Shaping a Minibinder for a Bacterial DUF427 Protein

How can a small helical protein fit a surface where aromatic rings, charged side chains and exposed backbone lie close together? Covering nonpolar groups is usually favorable, but polar groups that lose their water need new partners. This site, made of strands and loops on a bacterial DUF427 domain-containing protein, poses both demands to an 86-residue minibinder.

Target sequence: MKAIWNGVVIAQSDDIVVVEGNHYFPESSLNRDYVTFSNHHTMSALKGQASYYSLLVNGEMNTDAAWYYPDPKPEAEEIKGRVAFWKGVKIEP

Starting binder: SMSLEEIREFAKLIAKYYDRFAEAVEKGDKKKIEKIRKEMLEDAKERGVLQPMLELLEELIRHDISDKKSREKALEILYDVAAKYQ

Modelled complex:
Amino acid sequence: MKAIWNGVVIAQSDDIVVVEGNHYFPESSLNRDYVTFSNHHTMSALKGQASYYSLLVNGEMNTDAAWYYPDPKPEAEEIKGRVAFWKGVKIEP
Amino acid sequence: SMSLEEIREFAKLIAKYYDRFAEAVEKGDKKKIEKIRKEMLEDAKERGVLQPMLELLEELIRHDISDKKSREKALEILYDVAAKYQ
């Protein structure tokens, strides 16, 4: 599976966990050249507090386009530290 | 208040539709918005989460999408709700 935005592969792995239709990539599969820090946090009803990354590709910013759970609720342990994407990031084989 | 199973089904619907719906709202494409809204409601009925989907969609349509500022407000609401179900 690949996560693609603005013409580049942000993450690629065969080790994917799918939860509620979202593809969770291993943190180690993330290309850090395209990732920037975000101090944004939200609360998931199912999983606890989400942390975010922004994507920066060829001078274009996609703010808070990636999320992860560093310390999820027990029922979401299988996705701990994995990264999922939204805001126009494409997921394809 | 939704049960855990209903929350999971609602989350699946959000993940399935939010990119297409957000794009249609951003462009002010009323015909596409109506088409996607109908698909979301039919799918929500099949999954047993029709009422919370109706509530979300009613909140979104309160914003007139004829101007950019109102479309931006509707998008903010969509993303805020979606984050609760990630």
């Amino acid at each position: 599976m690949k996560a693609i935005w603005n013409g580049v592969v942000i993450a690629q792995s065969d080790d994917i966990v799918v939860v509620e239709g979202n593809h969770y990539f291993p943190e180690s599969s993330l290309n850090r050249d395209y990732v920037t820090f975000s101090n944004h946090h939200t609360m998931s009803a199912l999983k606890g507090q989400a942390s975010y990354y922004s994507l920066l590709v060829n001078g274009e910013m996609n703010t808070d386009a990636a999320w992860y759970y560093p310390d999820p609720k027990p029922e979401a342990e299988e996705i701990k530290g994995r990264v999922a994407f939204w805001k126009g990031v494409k997921i394809e084989p | 208040s939704m049960s855990l199973e209903e929350i999971r089904e609602f989350a699946k619907l959000i993940a399935k539709y939010y990119d297409r719906f957000a794009e249609a709202v951003e462009k002010g494409d009323k015909k596409k918005i109506e088409k996607i809204r109908k698909e979301m409601l039919e799918d929500a009925k099949e999954r047993g989460v029709l009422q919370p989907m109706l509530e979300l969609l009613e909140e979104l349509i309160r914003h007139d999408i004829s101007d950019k500022k109102s479309r931006e407000k509707a998008l903010e609401i969509l993303y805020d709700v979606a984050a609760k179900y990630q």

All structures here are computed rather than measured, so every effect on binding is a prediction. Each step makes substitutions in the reference, the best binder so far, and is compared with it.

Step 1. Problem: In the binder, Lys12 in helix 1 rests against target Glu20, and Ala83 in helix 4 against target Thr42. The terminal Gln86 touches target Trp67 and Trp86 and hydrogen-bonds to Tyr52, while its backbone bonds to Tyr24, Lys47 and Tyr69. What do K12N, A83S and Q86F do? Solution: The variant ranks far worse and is dropped. It cannot be placed reliably on the target, so no contact or single substitution can be blamed.

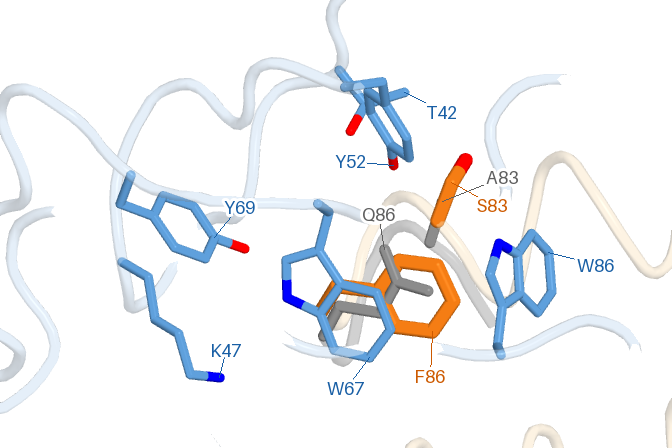
Q86F and A83S, with old side chains gray, new ones orange, and target residues, including Thr42, Tyr52 and Trp86, blue. Only one of the repeated predictions is pictured each time, with dashes for its possible hydrogen bonds; some don't hold up in repeat predictions, and the text doesn't count them.

Step 2. Problem: Binder Leu4, early in helix 1, only grazes target Leu46. How does L4V fare? Solution: The predicted effect is positive, and this becomes the reference. Val4 settles against target Leu46, suggesting that the shorter, branched side chain fits this nonpolar loop residue more closely.

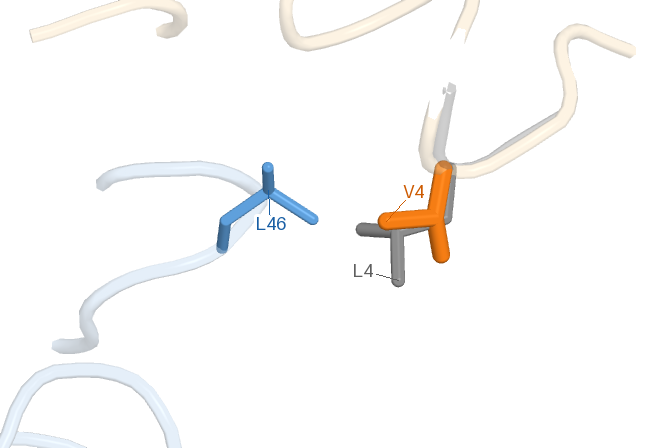
L4V beside target Leu46.

Step 3. Problem: Binder Gln86 hydrogen-bonds to target Tyr52 and lies against target Trp67 and Trp86. What does Q86F do alone? Solution: It ranks worse, so the reference stands. Phe86 keeps the tryptophan contacts and its backbone still bonds to the target, but its ring cannot supply the bond to Tyr52. Binder Asp19 and Tyr79 also lose hydrogen bonds to target Lys87 and His40, respectively. In this setting, the polar losses may outweigh new packing by binder Ala15 and Tyr79.

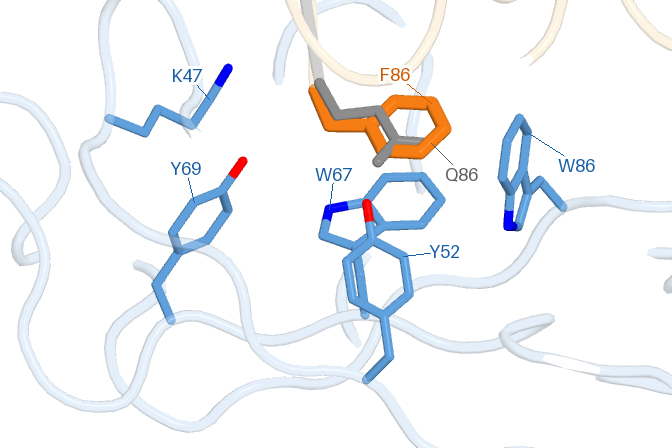
Q86F among target Lys47, Tyr52, Trp67, Tyr69 and Trp86.

Step 4. Problem: Binder Ile7 in helix 1 touches target Leu46, Lys84 in helix 4 bonds backbone to backbone with target Ala45, and Gln86 reaches target Tyr52. What follows from I7M, K84M and Q86F? Solution: The combination is expected to hurt and is discarded. Both methionines preserve the old contacts, but position 86 loses its bonds to target Tyr52 and Tyr69, and binder Val4 leaves target Leu46. These losses plausibly contribute.

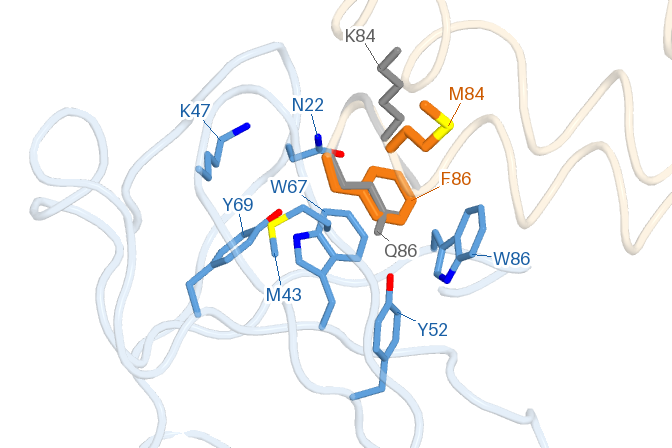
Q86F and K84M near target Met43, Tyr52, Tyr69 and Trp86.

Step 5. Problem: Binder Ala11 in helix 1 sits against target Glu20. What is the effect of A11N? Solution: By the model, the variant is less likely to bind, and Ala11 stays. Asn11 gains a hydrogen bond to Glu20, but binder Arg8 loses its salt bridge and packing there, and binder Asp19 loses its bond to target Gly88. The new amide may compete with arginine for the carboxylate, so an added hydrogen bond need not be a net gain.

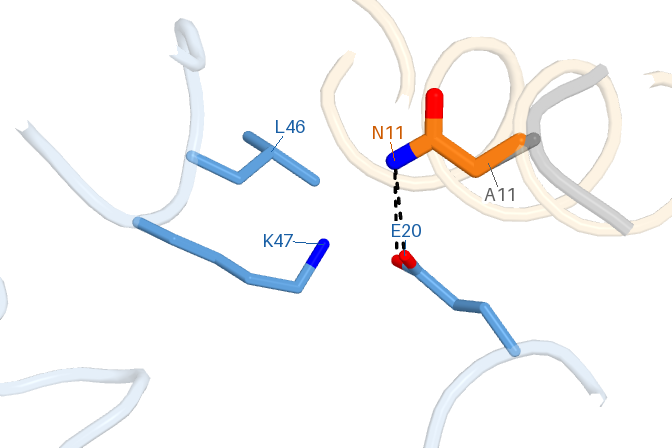
A11N with target Glu20, Leu46 and Lys47.

Step 6. Problem: Binder Arg8 forms a salt bridge with target Glu20, and Asp19, also in helix 1, bonds to the backbone of target Lys87 and Gly88. In helix 4, Tyr79 meets target His40 and Trp86. How do R8Y, D19Y and Y79L fare? Solution: The predicted effect is strongly negative, and none is kept. The model finds no dependable bound arrangement. Disturbing several polar contacts at once could be responsible.

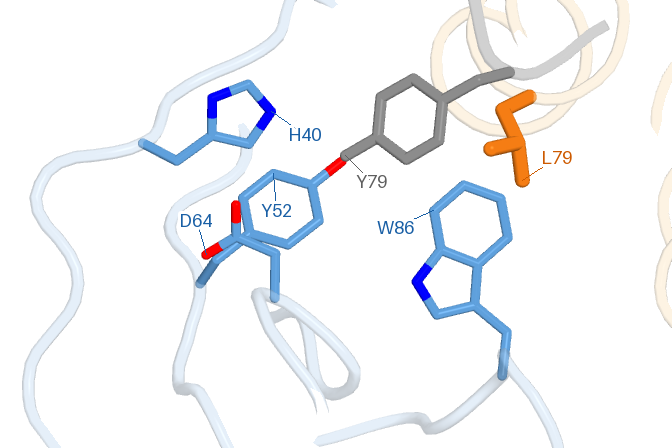
Y79L, laid onto the earlier design's pose, with target His40, Tyr52, Asp64 and Trp86.

Step 7. Problem: Binder Ala82 and Ala83 in helix 4 touch target Trp86 and Thr42, respectively, while Asp19 bonds to target loop backbone. What happens with D19Q, A82W and A83I? Solution: The design ranks far worse and is set aside. Its placement is too uncertain to read contacts from. Bulky replacements for the alanines may crowd the interface, though their effects cannot be separated from that of D19Q.

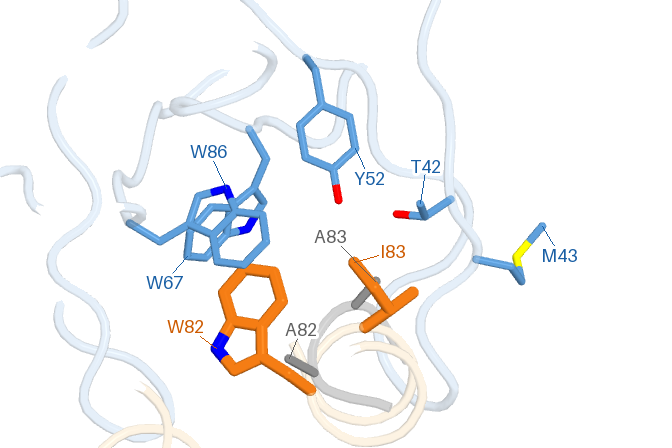
A83I and A82W near target Thr42, Tyr52 and Trp86.

Step 8. Problem: In helix 1, binder Tyr18 touches target Trp86 and Asp19 bonds to target Lys87 and Gly88. Binder Lys84 and Gln86 bond to target Ala45 and Tyr52, respectively. What do Y18V, D19N, K84M and Q86F do together? Solution: The design ranks better, and all four enter the reference. Val18 has no lasting target contact, Asn19 only brushes the loop, and Met84 keeps the backbone bond. Phe86 gives up target Tyr52 but reaches Asn22, and binder Ala15 meets target Gly21. Since Q86F ranks worse alone and alongside I7M and K84M, the substitutions at 18 and 19 may let the binder seat differently.

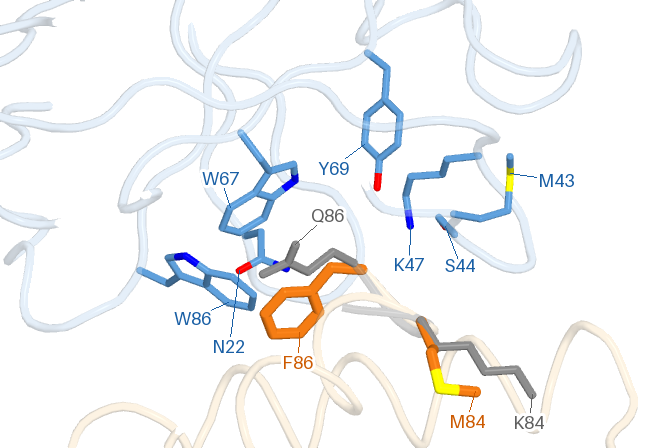
Q86F and K84M with target Asn22, Ser44, Trp67 and Trp86.

Step 9. Problem: Binder Leu50 and Ile61 in helix 3 make no persistent target contact, while Phe86 lies against target Asn22, Trp67 and Trp86. How do L50Y, I61M and F86I fare? Solution: They are expected to help and are carried forward. Ile86 leaves Asn22, keeps both tryptophans and adds a backbone bond to target Tyr24, while binder Asn19 bonds to the backbone of target Lys87. A smaller hydrophobic side chain may position the terminus better, although Tyr50 and Met61, still off the interface, could act through the fold.

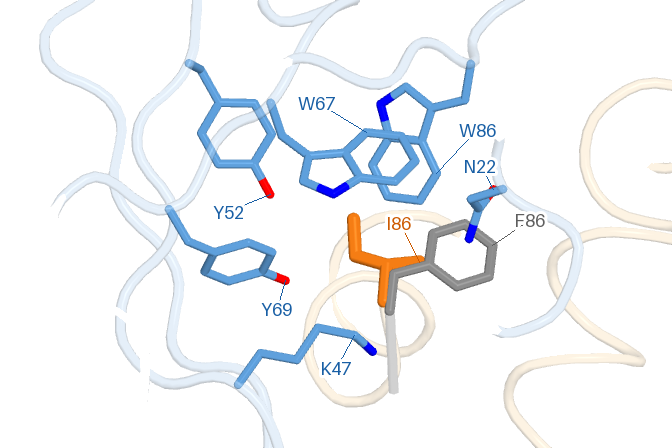
F86I among target Asn22, Lys47, Trp67 and Trp86.

Step 10. Problem: Binder Ala83 presents its methyl group to target Thr42. What does A83I do alone? Solution: The model makes this variant far less likely to bind, so Ala83 remains. Ile83 touches target Tyr52 and Trp86 as well as Thr42, but binder Ile7 loses target Ala45. Despite the added contacts, the extra bulk probably pushes the binder out of a close fit.

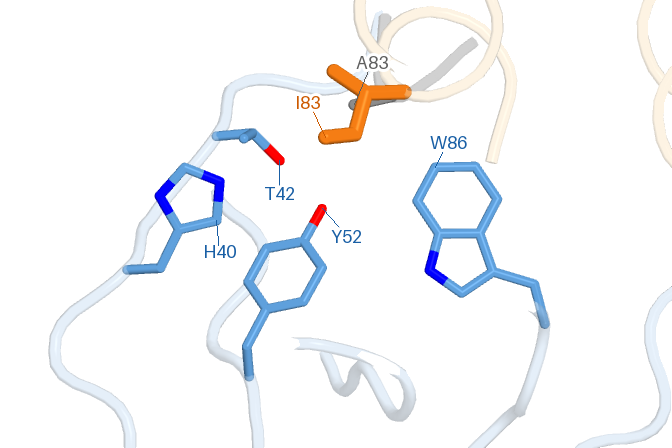
A83I with target His40, Thr42, Tyr52 and Trp86.

Step 11. Problem: Binder Tyr79 leans on target Trp86 and Lys87. What comes of Y79D? Solution: It ranks far worse and is not kept. Asp79 forms a salt bridge with Lys87 but leaves Trp86, and binder Asn19 loses its bond to target Gly88. The charge pair apparently cannot repay the loss of a broad aromatic surface.

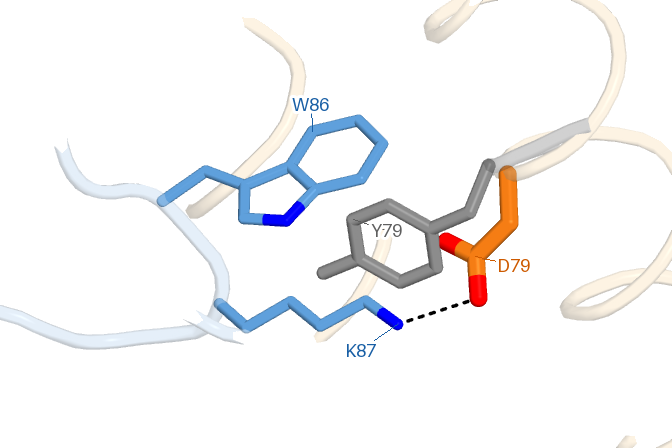
Y79D beside target Trp86 and Lys87.

Step 12. Problem: Binder Ile7 covers target Ala45 and Leu46, binder Arg8 and Ala11 touch target Glu20, and Tyr79 meets target Trp86 and Lys87. What do I7Y, R8N, A11G and Y79F do? Solution: The predicted effect is strongly negative, leaving the reference unchanged. Phe79 keeps both partners, but Tyr7 holds only Ala45, Asn8 shifts to Leu46, and Gly11 loses steady contact. Helix 1 is the likelier source of trouble, especially as glycine tends to destabilize helices, but no substitution is isolated.

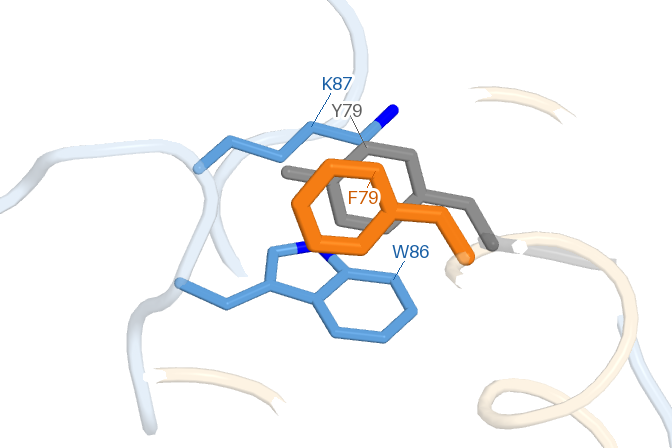
Y79F beside target Trp86 and Lys87.

Step 13. Problem: Binder Ala11 and Lys12 contact target Glu20, Tyr79 rests on target Trp86 and Lys87, and Met84 bonds to target Ala45. How do A11N, K12Y, Y79V and M84N fare? Solution: They are expected to hurt greatly and are dropped. Asn11 bonds to Glu20 and Tyr12 also reaches target Gly21, but Val79 loses Lys87 and Asn84 loses the backbone bond. Either loss may matter, as may A11N, which ranks worse alone.

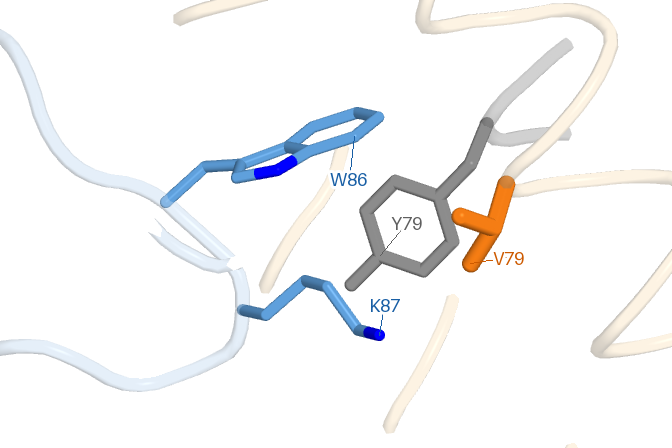
Y79V beside target Trp86 and Lys87.

Step 14. Problem: Binder Ile7 touches target Ala45 and Leu46, while binder Asp67 in a loop and Asp80 in helix 4 have no regular target partner. What follows from I7M, D67K and D80T? Solution: By the model, the design is more likely to bind, and it becomes the reference. Met7 keeps the same partners, Lys67 and Thr80 gain none, and binder Val4 loses target Leu46. The contacts do not explain the gain.

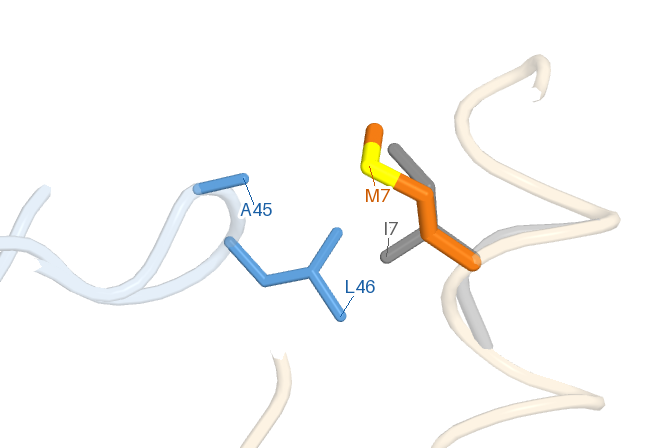
I7M with target Ala45 and Leu46.

Step 15. Problem: Binder Ile86 nestles against target Trp67 and Trp86, with its backbone bonded to target Tyr24, Lys47 and Tyr69. What does I86L do? Solution: The predicted effect is negative, so Ile86 stays. Leu86 keeps all those partners, though binder Asn19 loses a bond to the backbone of target Val89. The isomers branch at different carbons, which may alter how the binder sits.

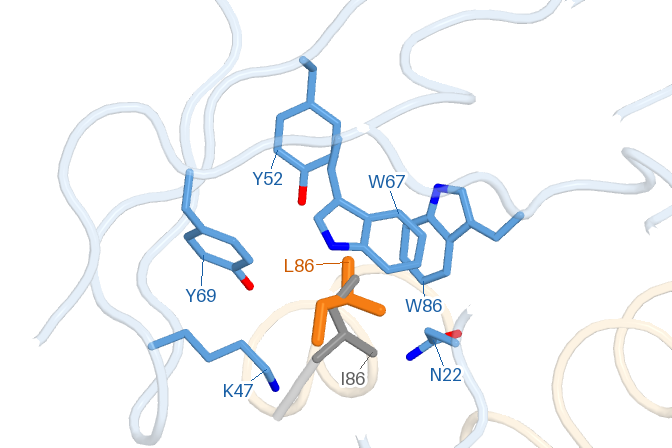
I86L among target Lys47, Trp67, Tyr69 and Trp86.

Step 16. Problem: Binder Ala15 in helix 1 touches target Gly21, Ala82 touches target Trp86, and Met84 bonds to target Ala45. What happens with A15L, A82G and M84L? Solution: The variant ranks far worse and is discarded. Leu15 moves to target Asn22, Gly82 hardly reaches Trp86, and Leu84 keeps the backbone bond. Binder Asn19 loses its bonds to target Lys87 and Val89. Added bulk at 15 and a missing methyl at 82 are both plausible causes.

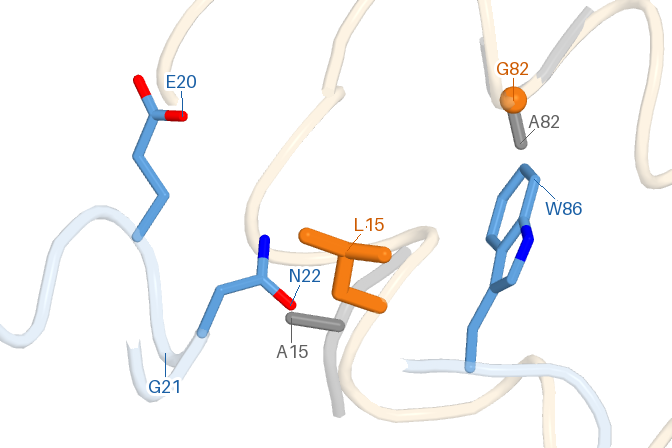
A15L and A82G with target Glu20, Gly21, Asn22 and Trp86.

The best design is the reference from step 14, which ranks far better than the start and has a confidently predicted interface. It carries L4V, I7M, Y18V, D19N, L50Y, I61M, D67K, D80T, K84M and Q86I.

Final binder: SMSVEEMREFAKLIAKYVNRFAEAVEKGDKKKIEKIRKEMLEDAKERGVYQPMLELLEELMRHDISKKKSREKALEILYTVAAMYI

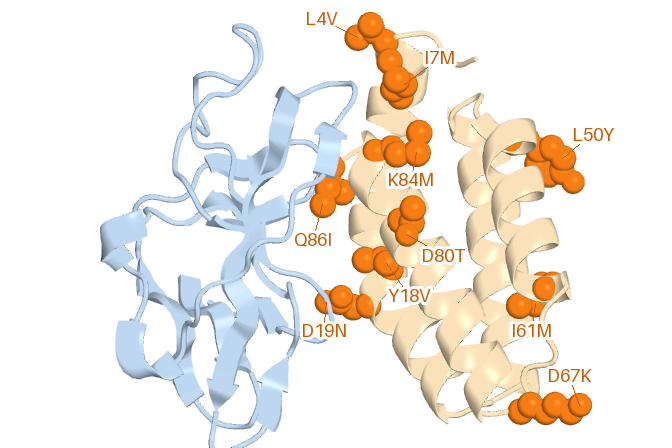
The final complex, with the target pale blue, the binder pale orange and side chains that differ from the start as orange spheres.

The predictions favor an interface carried by helix 1, helix 4 and the terminus. On helix 1, they favor a nonpolar residue at 7 against target Ala45 and Leu46, with binder Arg8, Ala11 and Lys12 around target Glu20. A small Ala15 faces target Gly21, and a polar Asn19 bonds to the target backbone from Lys87 to Val89.

On helix 4, they favor an aromatic ring at 79 against target Trp86 and Lys87, and alanines at 82 and 83 against target Trp86 and Thr42. Position 84 meets target Ala45 through its backbone. At the terminus, isoleucine is preferred to leucine against target Trp67 and Trp86, with its backbone bonded to target Tyr24, Lys47 and Tyr69. The clearest things to avoid, each tested alone, are asparagine at 11, aspartate at 79 and isoleucine at 83: each adds an interaction yet is predicted to hurt binding.